Target, acyl-CoA thioesterase from a Gemmataceae bacterium: MSTTFEYQRRVEFADTDLAGVVHFTRFFQYMEEAEHAFLRSRGLSVVTRWNGQPIGWPRVAAACEYFRPAFFEDVLTIRLELTRVGSKALSYTAEFYRGEELIARGQVTTCCCRMEPGGRMTAIELPDDIRTRLTGGPLG

Starting nanobody, numbered sequentially along the chain: QVQLQESGGGLVQAGGSLRLSCAASGSVSSNHDRTWYRQAPGKQREWVATMLAFDIEDYASSVEGRFTLSRDNAKNTVYLQMNSLKPEDTAVYYCNLEQGTKEYWGQGTQVTVSS

Co-folded model of the target and the binder:
Amino acid sequence: MSTTFEYQRRVEFADTDLAGVVHFTRFFQYMEEAEHAFLRSRGLSVVTRWNGQPIGWPRVAAACEYFRPAFFEDVLTIRLELTRVGSKALSYTAEFYRGEELIARGQVTTCCCRMEPGGRMTAIELPDDIRTRLTGGPLG
Amino acid sequence: QVQLQESGGGLVQAGGSLRLSCAASGSVSSNHDRTWYRQAPGKQREWVATMLAFDIEDYASSVEGRFTLSRDNAKNTVYLQMNSLKPEDTAVYYCNLEQGTKEYWGQGTQVTVSS
Repeated sequence: MSTTFEYQRRVEFADTDLAGVVHFTRFFQYMEEAEHAFLRSRGLSVVTRWNGQPIGWPRVAAACEYFRPAFFEDVLTIRLELTRVGSKALSYTAEFYRGEELIARGQVTTCCCRMEPGGRMTAIELPDDIRTRLTGGPLG
Repeated sequence: QVQLQESGGGLVQAGGSLRLSCAASGSVSSNHDRTWYRQAPGKQREWVATMLAFDIEDYASSVEGRFTLSRDNAKNTVYLQMNSLKPEDTAVYYCNLEQGTKEYWGQGTQVTVSS
């Protein structure tokens, strides 16, 4: 079963600083875009209900390491890998490429949470059907 | 610099229990993820459990319900309570800490579960 996903993203002017270089924080947004696209490819959404309960995916950890600058108009290929599926959390690695050049590598961990009124969030075990969708391959 | 020391391994009969400890020293924040891996002879290293931020305990399906994480922040130590041990739990157990882009590994502690 494939645990990898590719997402392409053009660097826009708003992503760059005065030198035309992507601001380092934008890579976290790019990772989030890739994660959301991955979820959609598995028939899921970041806004999802399970047994009538709203489910969310707050971040519990994120890191990124930068090897080369990315510039306005670059098209980045983001290779997202679901590296860990735990009882409550998912971990991803993202590699950012411009062509064959590795630009950056990121890691993010999200937690499966029941979203409650008043903004409270409670970590819950990953529902079995969501686990199956994440690990069972693309839905077509 | 961070150093990790595992302890608590040993020989135990199936159905028994052991408690592993992973003590961290050096420049360590209590907010860093602390992870247990295990490796049986001839097998790839396998993720077991992670103590995440906000005291979230995350487990591999093979150990969920049998293993429990806990933390003592004053000692910078994470514990793995292993109950209902099976022969297939036999492995060297390693502690890992990720800090930014760096990983730190302990030397490992042997757990042997006899039938």

All structures and binding effects here are computed predictions, not measurements.

## Step 1: D58S and Y59H

The template, meaning the best design so far, begins as the starting nanobody. Its Asp58 rests against target Gly86 and Ala89 and hydrogen-bonds to Ser87 and the backbone of Ser87, Lys88 and Ala89. Its Tyr59 hydrogen-bonds through its backbone to target Ser87. Does D58S with Y59H help, hurt or change nothing?

Result: It is predicted to hurt badly. No reliable binding position emerges, plausibly because serine cannot reproduce aspartate's hydrogen bonds, although His59 may contribute.

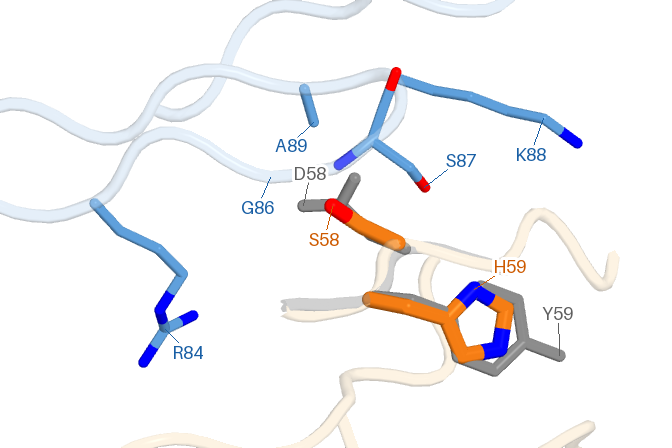
D58S and Y59H overlaid on the template's pose, with old side chains gray, new ones orange and target Arg84 to Ala89 blue. Throughout, dashed lines are the polar contacts of just the one model drawn; the description keeps to bonds found in a majority of the models.

## Step 2: T101D

Binder Thr101, in CDR3, touches target Glu65. Compared with the template, does the T101D version bind better?

Result: No, predicted binding declines sharply. The binder has no convincing placement, possibly because aspartate and Glu65, both negative, repel each other.

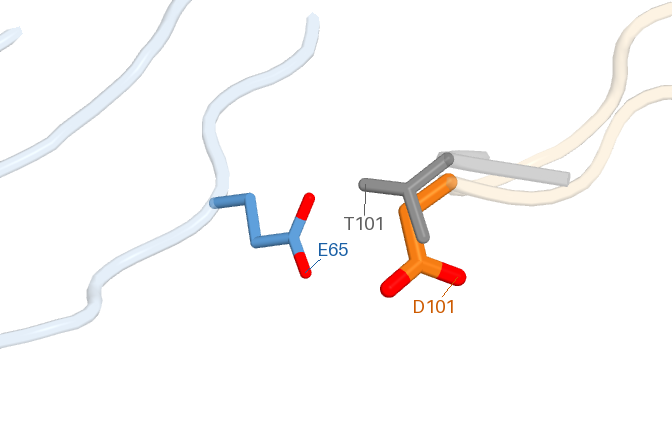
T101D overlaid on the template's pose, beside target Glu65.

## Step 3: T50I

Binder Thr50, in CDR2, hydrogen-bonds to target Arg84. Claim: the T50I variant and the template bind about equally. True or false?

Result: False; the variant is predicted to bind far worse. Its position is uncertain, but a small polar residue probably suits the space beside arginine better than a larger hydrophobic one.

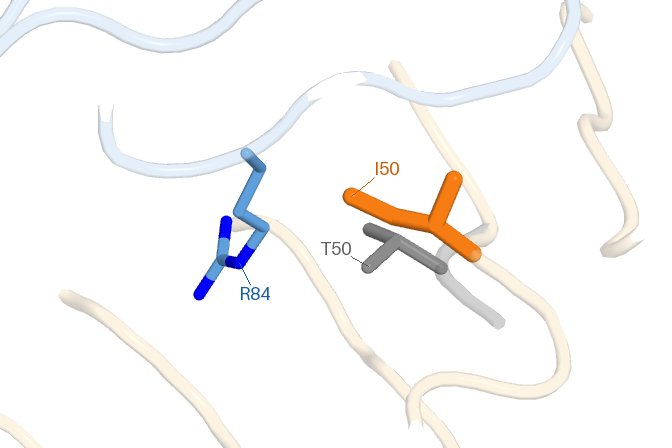
T50I beside target Arg84.

## Step 4: V28I and T101L

Binder Val28, in CDR1, makes no lasting target contact, while Thr101 meets target Glu65. Would V28I with T101L improve the binder?

Result: Probably not; predicted binding looks unchanged, so the template stays. Ile28 remains uninvolved, and Leu101 reaches target Ala63, Cys64, Glu65 and Gln107. Wider contact alone does not guarantee a gain.

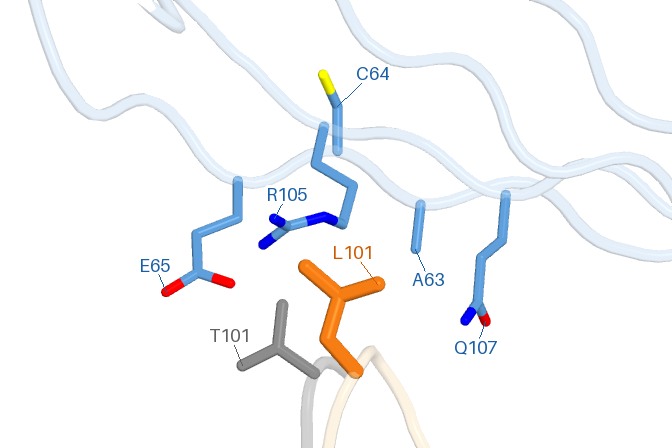
T101L with target Ala63, Cys64, Glu65, Arg105 and Gln107.

## Step 5: T101F

An aromatic ring replaces binder Thr101 where it touches target Glu65. Rate T101F: helps, hurts or neutral?

Result: It helps predicted binding and enters the template. Phe101 lies across target Ala63, Cys64, Glu65, Arg105, Gly106 and Gln107. Its broad, flat ring probably covers these strands better than threonine or leucine can.

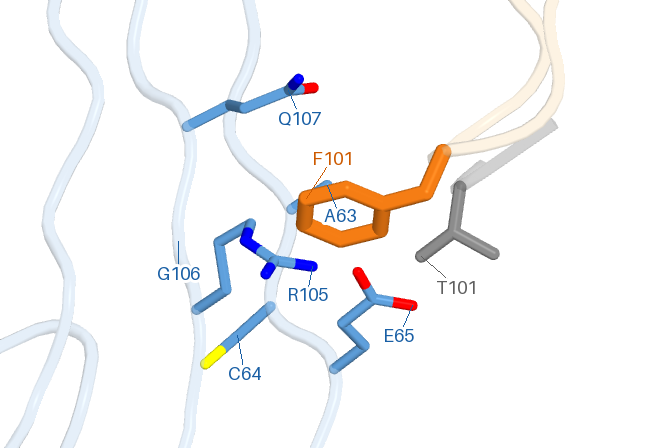
T101F with target Ala63 to Glu65 and Arg105 to Gln107.

## Step 6: L52F and Y59F

In CDR2, Leu52 leans on target Thr109, and Tyr59 bonds through its backbone to target Ser87. Does L52F with Y59F improve on the template?

Result: No, computed binding falls steeply, with no dependable arrangement. A ring at position 52 may crowd the interface, whereas Phe59 could in principle keep its backbone bonds.

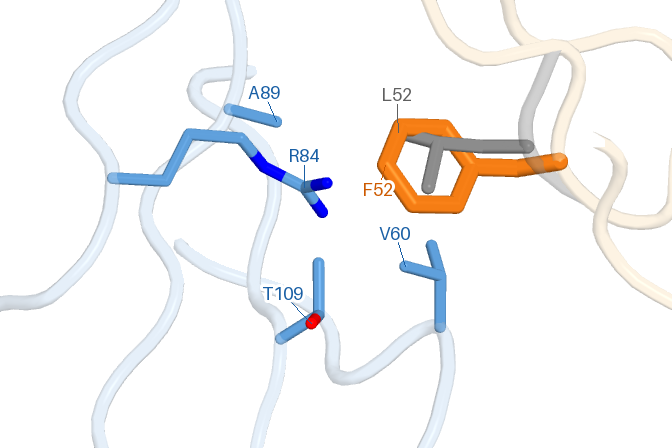
L52F with target Val60, Arg84, Ala89 and Thr109.

## Step 7: R34M and A53P

Binder Arg34 has no stable target contact, and Ala53 only grazes target Val60. Claim: R34M with A53P leaves binding about the same. True or false?

Result: False; modelled binding is worse. Met34 remains out of steady contact and Pro53 still just brushes Val60, so the contacts do not explain the decline.

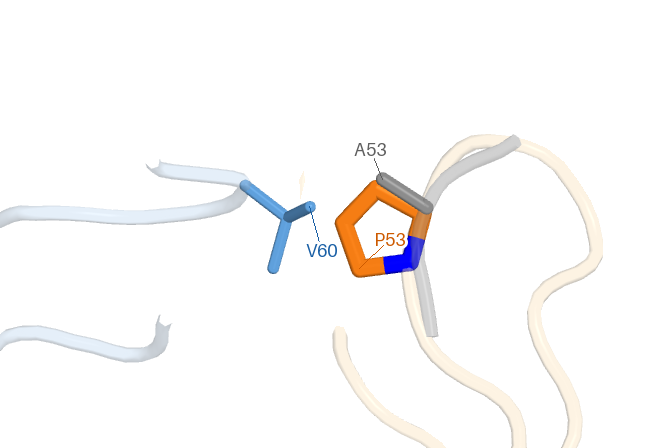
A53P beside target Val60.

## Step 8: L52W and Y59K

Binder Leu52 contacts target Thr109, while the backbone of binder Tyr59 holds target Ser87. Would L52W with Y59K make a better binder?

Result: Probably not; the prediction is far worse. Trp52 touches target Val60 as well as Thr109, and Lys59 keeps the backbone bonds, but binder Glu64 leaves Ser87. Bulk at position 52 is again a suspect, though lysine may share the blame.

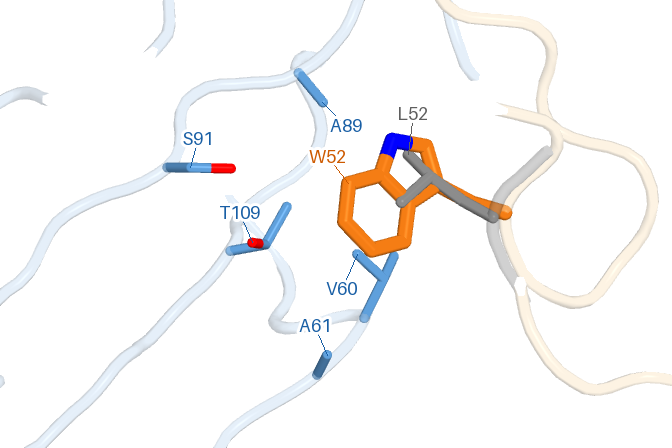
L52W with target Val60, Ala61, Ala89, Ser91 and Thr109.

## Step 9: Y59D and F101L

Binder Tyr59 bonds to target Ser87, and Phe101 spans the target strands around Glu65 and Gln107. Is Y59D with F101L helpful, harmful or neutral?

Result: Harmful, as modelled. Leu101 touches only target Ala63 and Glu65. Asp59 adds a hydrogen bond to Ser87, while binder Glu64 moves away from target Ser87 and the like-charged Glu125. Losing the ring's coverage probably matters, in line with steps 4 and 5.

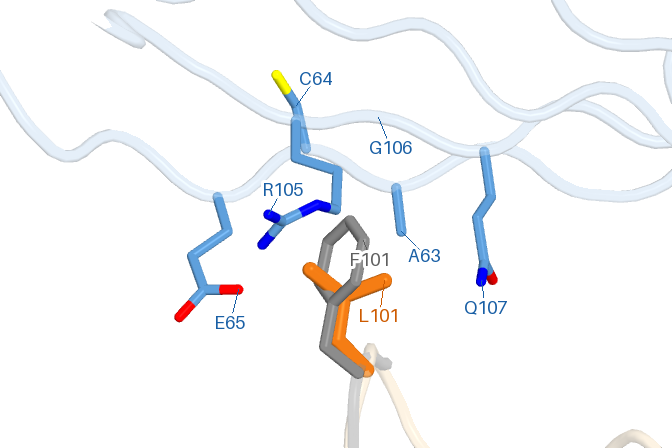
F101L with target Ala63 to Glu65 and Arg105 to Gln107.

## Step 10: I56Y

Binder Ile56, in CDR2, nestles against target Cys111 and Ala123. Does the I56Y version bind better than the template?

Result: No, expected binding drops greatly, and no clear binding position remains. Tyrosine may be too large, or the wrong shape, for this small nonpolar patch.

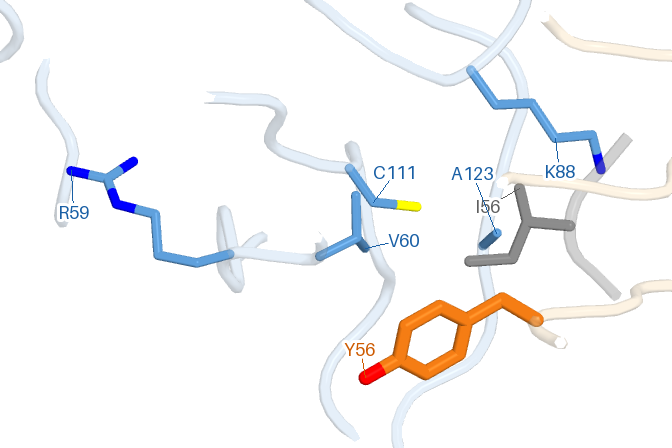
I56Y with target Arg59, Val60, Lys88, Cys111 and Ala123.

## Step 11: I56V and F101H

Binder Ile56 sits on target Cys111 and Ala123, and Phe101 covers the target strands around Glu65. Claim: I56V with F101H matches the template. True or false?

Result: False; predicted binding is far weaker, and the placement is uncertain. Valine is shorter than isoleucine and histidine more polar than phenylalanine, so either could weaken hydrophobic packing.

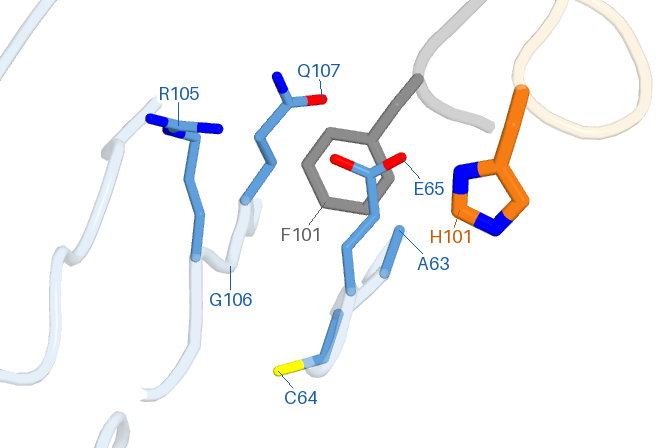
F101H with target Ala63 to Glu65 and Arg105 to Gln107.

## Step 12: T50L and Y59L

In this template, Thr50 only skims target Arg84, and Tyr59 bonds to target Ser87. Would T50L with Y59L be an improvement?

Result: Probably not; modelled binding looks far worse. Both leucines retain those contacts. Elsewhere, binder Leu52 reaches target Val60 and binder Glu98 bonds to target Gln107, but two framework contacts disappear: Tyr37's hydrogen bond to Arg84 and Glu64's packing against Ser87. A larger residue at position 50 may shift the interface, though its effect is not isolated.

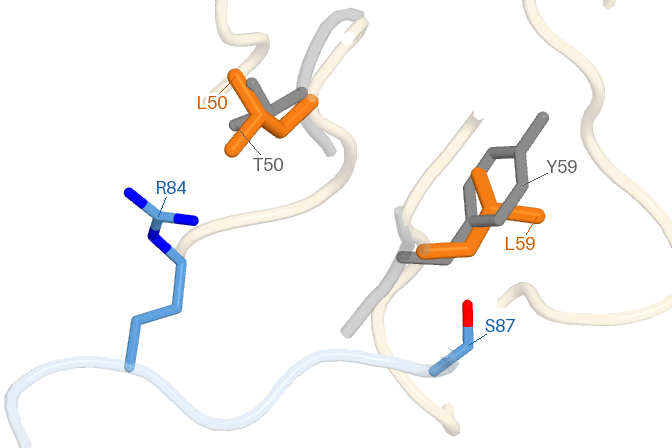
T50L and Y59L with target Arg84 and Ser87.

## Step 13: Y59F and E103Q

Binder Tyr59 makes backbone bonds to target Ser87, while Glu103, in CDR3, has no persistent target contact. Rate Y59F with E103Q: helps, hurts or neutral?

Result: The pair helps predicted binding, and both mutations join the template. Phe59 keeps the same bonds and Gln103 gains no steady contact. The contacts do not reveal whether losing the hydroxyl, the charge or both brings the gain.

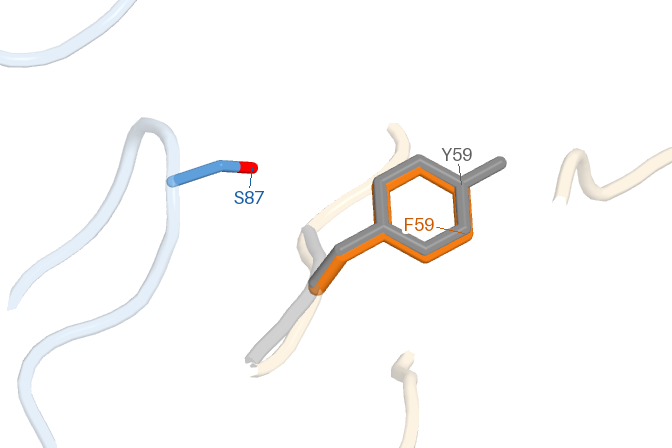
Y59F beside target Ser87.

## Step 14: I56W and F59Y

Binder Ile56 meets target Cys111 and Ala123, and Phe59 bonds to target Ser87. Compared with the template, does I56W with F59Y improve binding?

Result: No, computed binding declines heavily, without a trustworthy placement. Earlier templates accommodate Tyr59, so the bulky Trp56 is the likelier cause, echoing step 10.

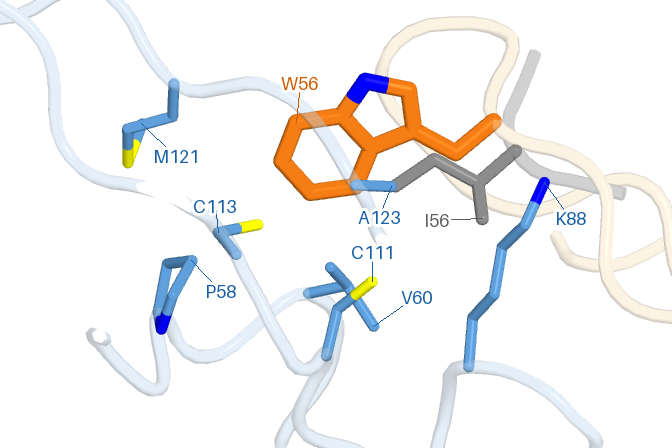
I56W with target residues including Val60, Cys111, Met121 and Ala123.

## Step 15: D33M and A53P

Binder Asp33, in CDR1, makes no consistent target contact, and Ala53 lightly touches target Val60. Claim: D33M with A53P binds about as well as the template. True or false?

Result: False; the variant is predicted to bind better and becomes the template. Pro53 now packs against Val60 and Met33 grazes target Ala61 and Thr109, while binder Leu52 loses its contact with Thr109. Because A53P also appears in the unsuccessful step 7, the gain may come from Met33 or from the two nonpolar residues together.

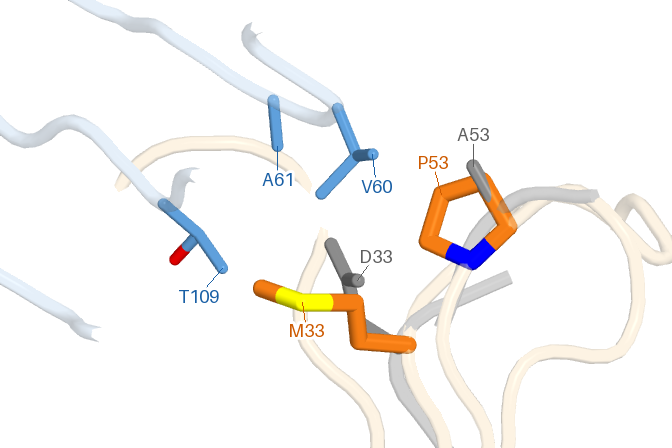
D33M and A53P with target Val60, Ala61 and Thr109.

## Step 16: D58R and F59M

Binder Asp58 hydrogen-bonds along target Ser87 to Ala89, and the Phe59 backbone also engages Ser87. Would D58R with F59M make the binder better?

Result: Probably not; predicted binding looks far worse, with no reliable pose. Long, positive arginine is unlikely to replace aspartate as a hydrogen-bond acceptor here, although, as in step 1, position 59 changes too.

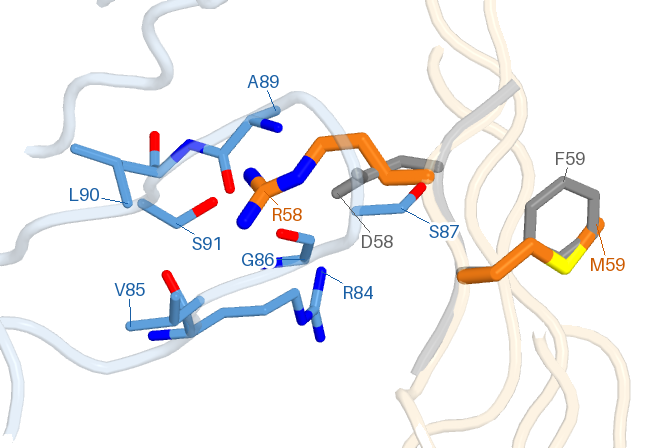
D58R and F59M overlaid on the template's pose, near target Arg84 to Ser87 and Ala89 to Ser91.

## What this target wants

The best design carries D33M, A53P, Y59F, T101F and E103Q, and is predicted to bind far better than the starting nanobody.

Its sequence: QVQLQESGGGLVQAGGSLRLSCAASGSVSSNHMRTWYRQAPGKQREWVATMLPFDIEDFASSVEGRFTLSRDNAKNTVYLQMNSLKPEDTAVYYCNLEQGFKQYWGQGTQVTVSS

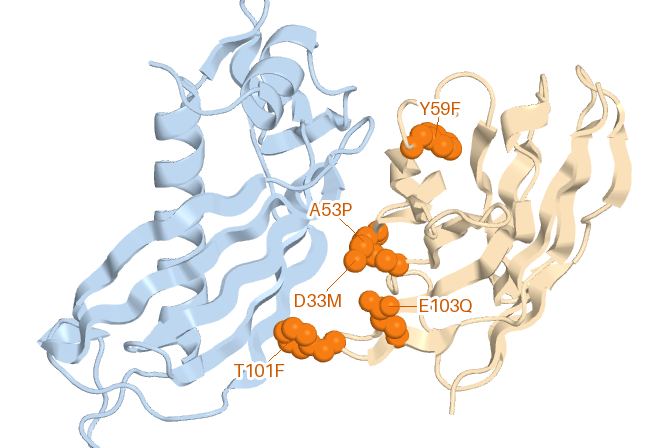
The final complex, with the target pale blue, the binder pale orange and side chains that differ from the start as orange spheres.

The predictions favor a flat, hydrophobic ring at binder position 101, covering target Ala63 to Glu65 and Arg105 to Gln107. T101F is the only gain traced to a single mutation. They also favor nonpolar packing from CDR2, with Ile56 on target Cys111 and Ala123, and Pro53 and Phe54 on target Val60. Met33 with Pro53, and Phe59 with Gln103, are supported only as pairs.

Around the target's Ser87 loop, they favor keeping the hydrogen bonds of the short, acidic Asp58 and the backbone of residue 59. The binder's framework contributes too, with Tyr37 bonding to target Arg84, Trp47 resting on Arg84 and Gly86, and Glu64 touching Ser87.

They argue against aspartate at binder position 101, larger hydrophobic residues at 50 and large rings at 56. With less certainty, because the mutations come in pairs, they also disfavor rings at 52 and replacing Asp58.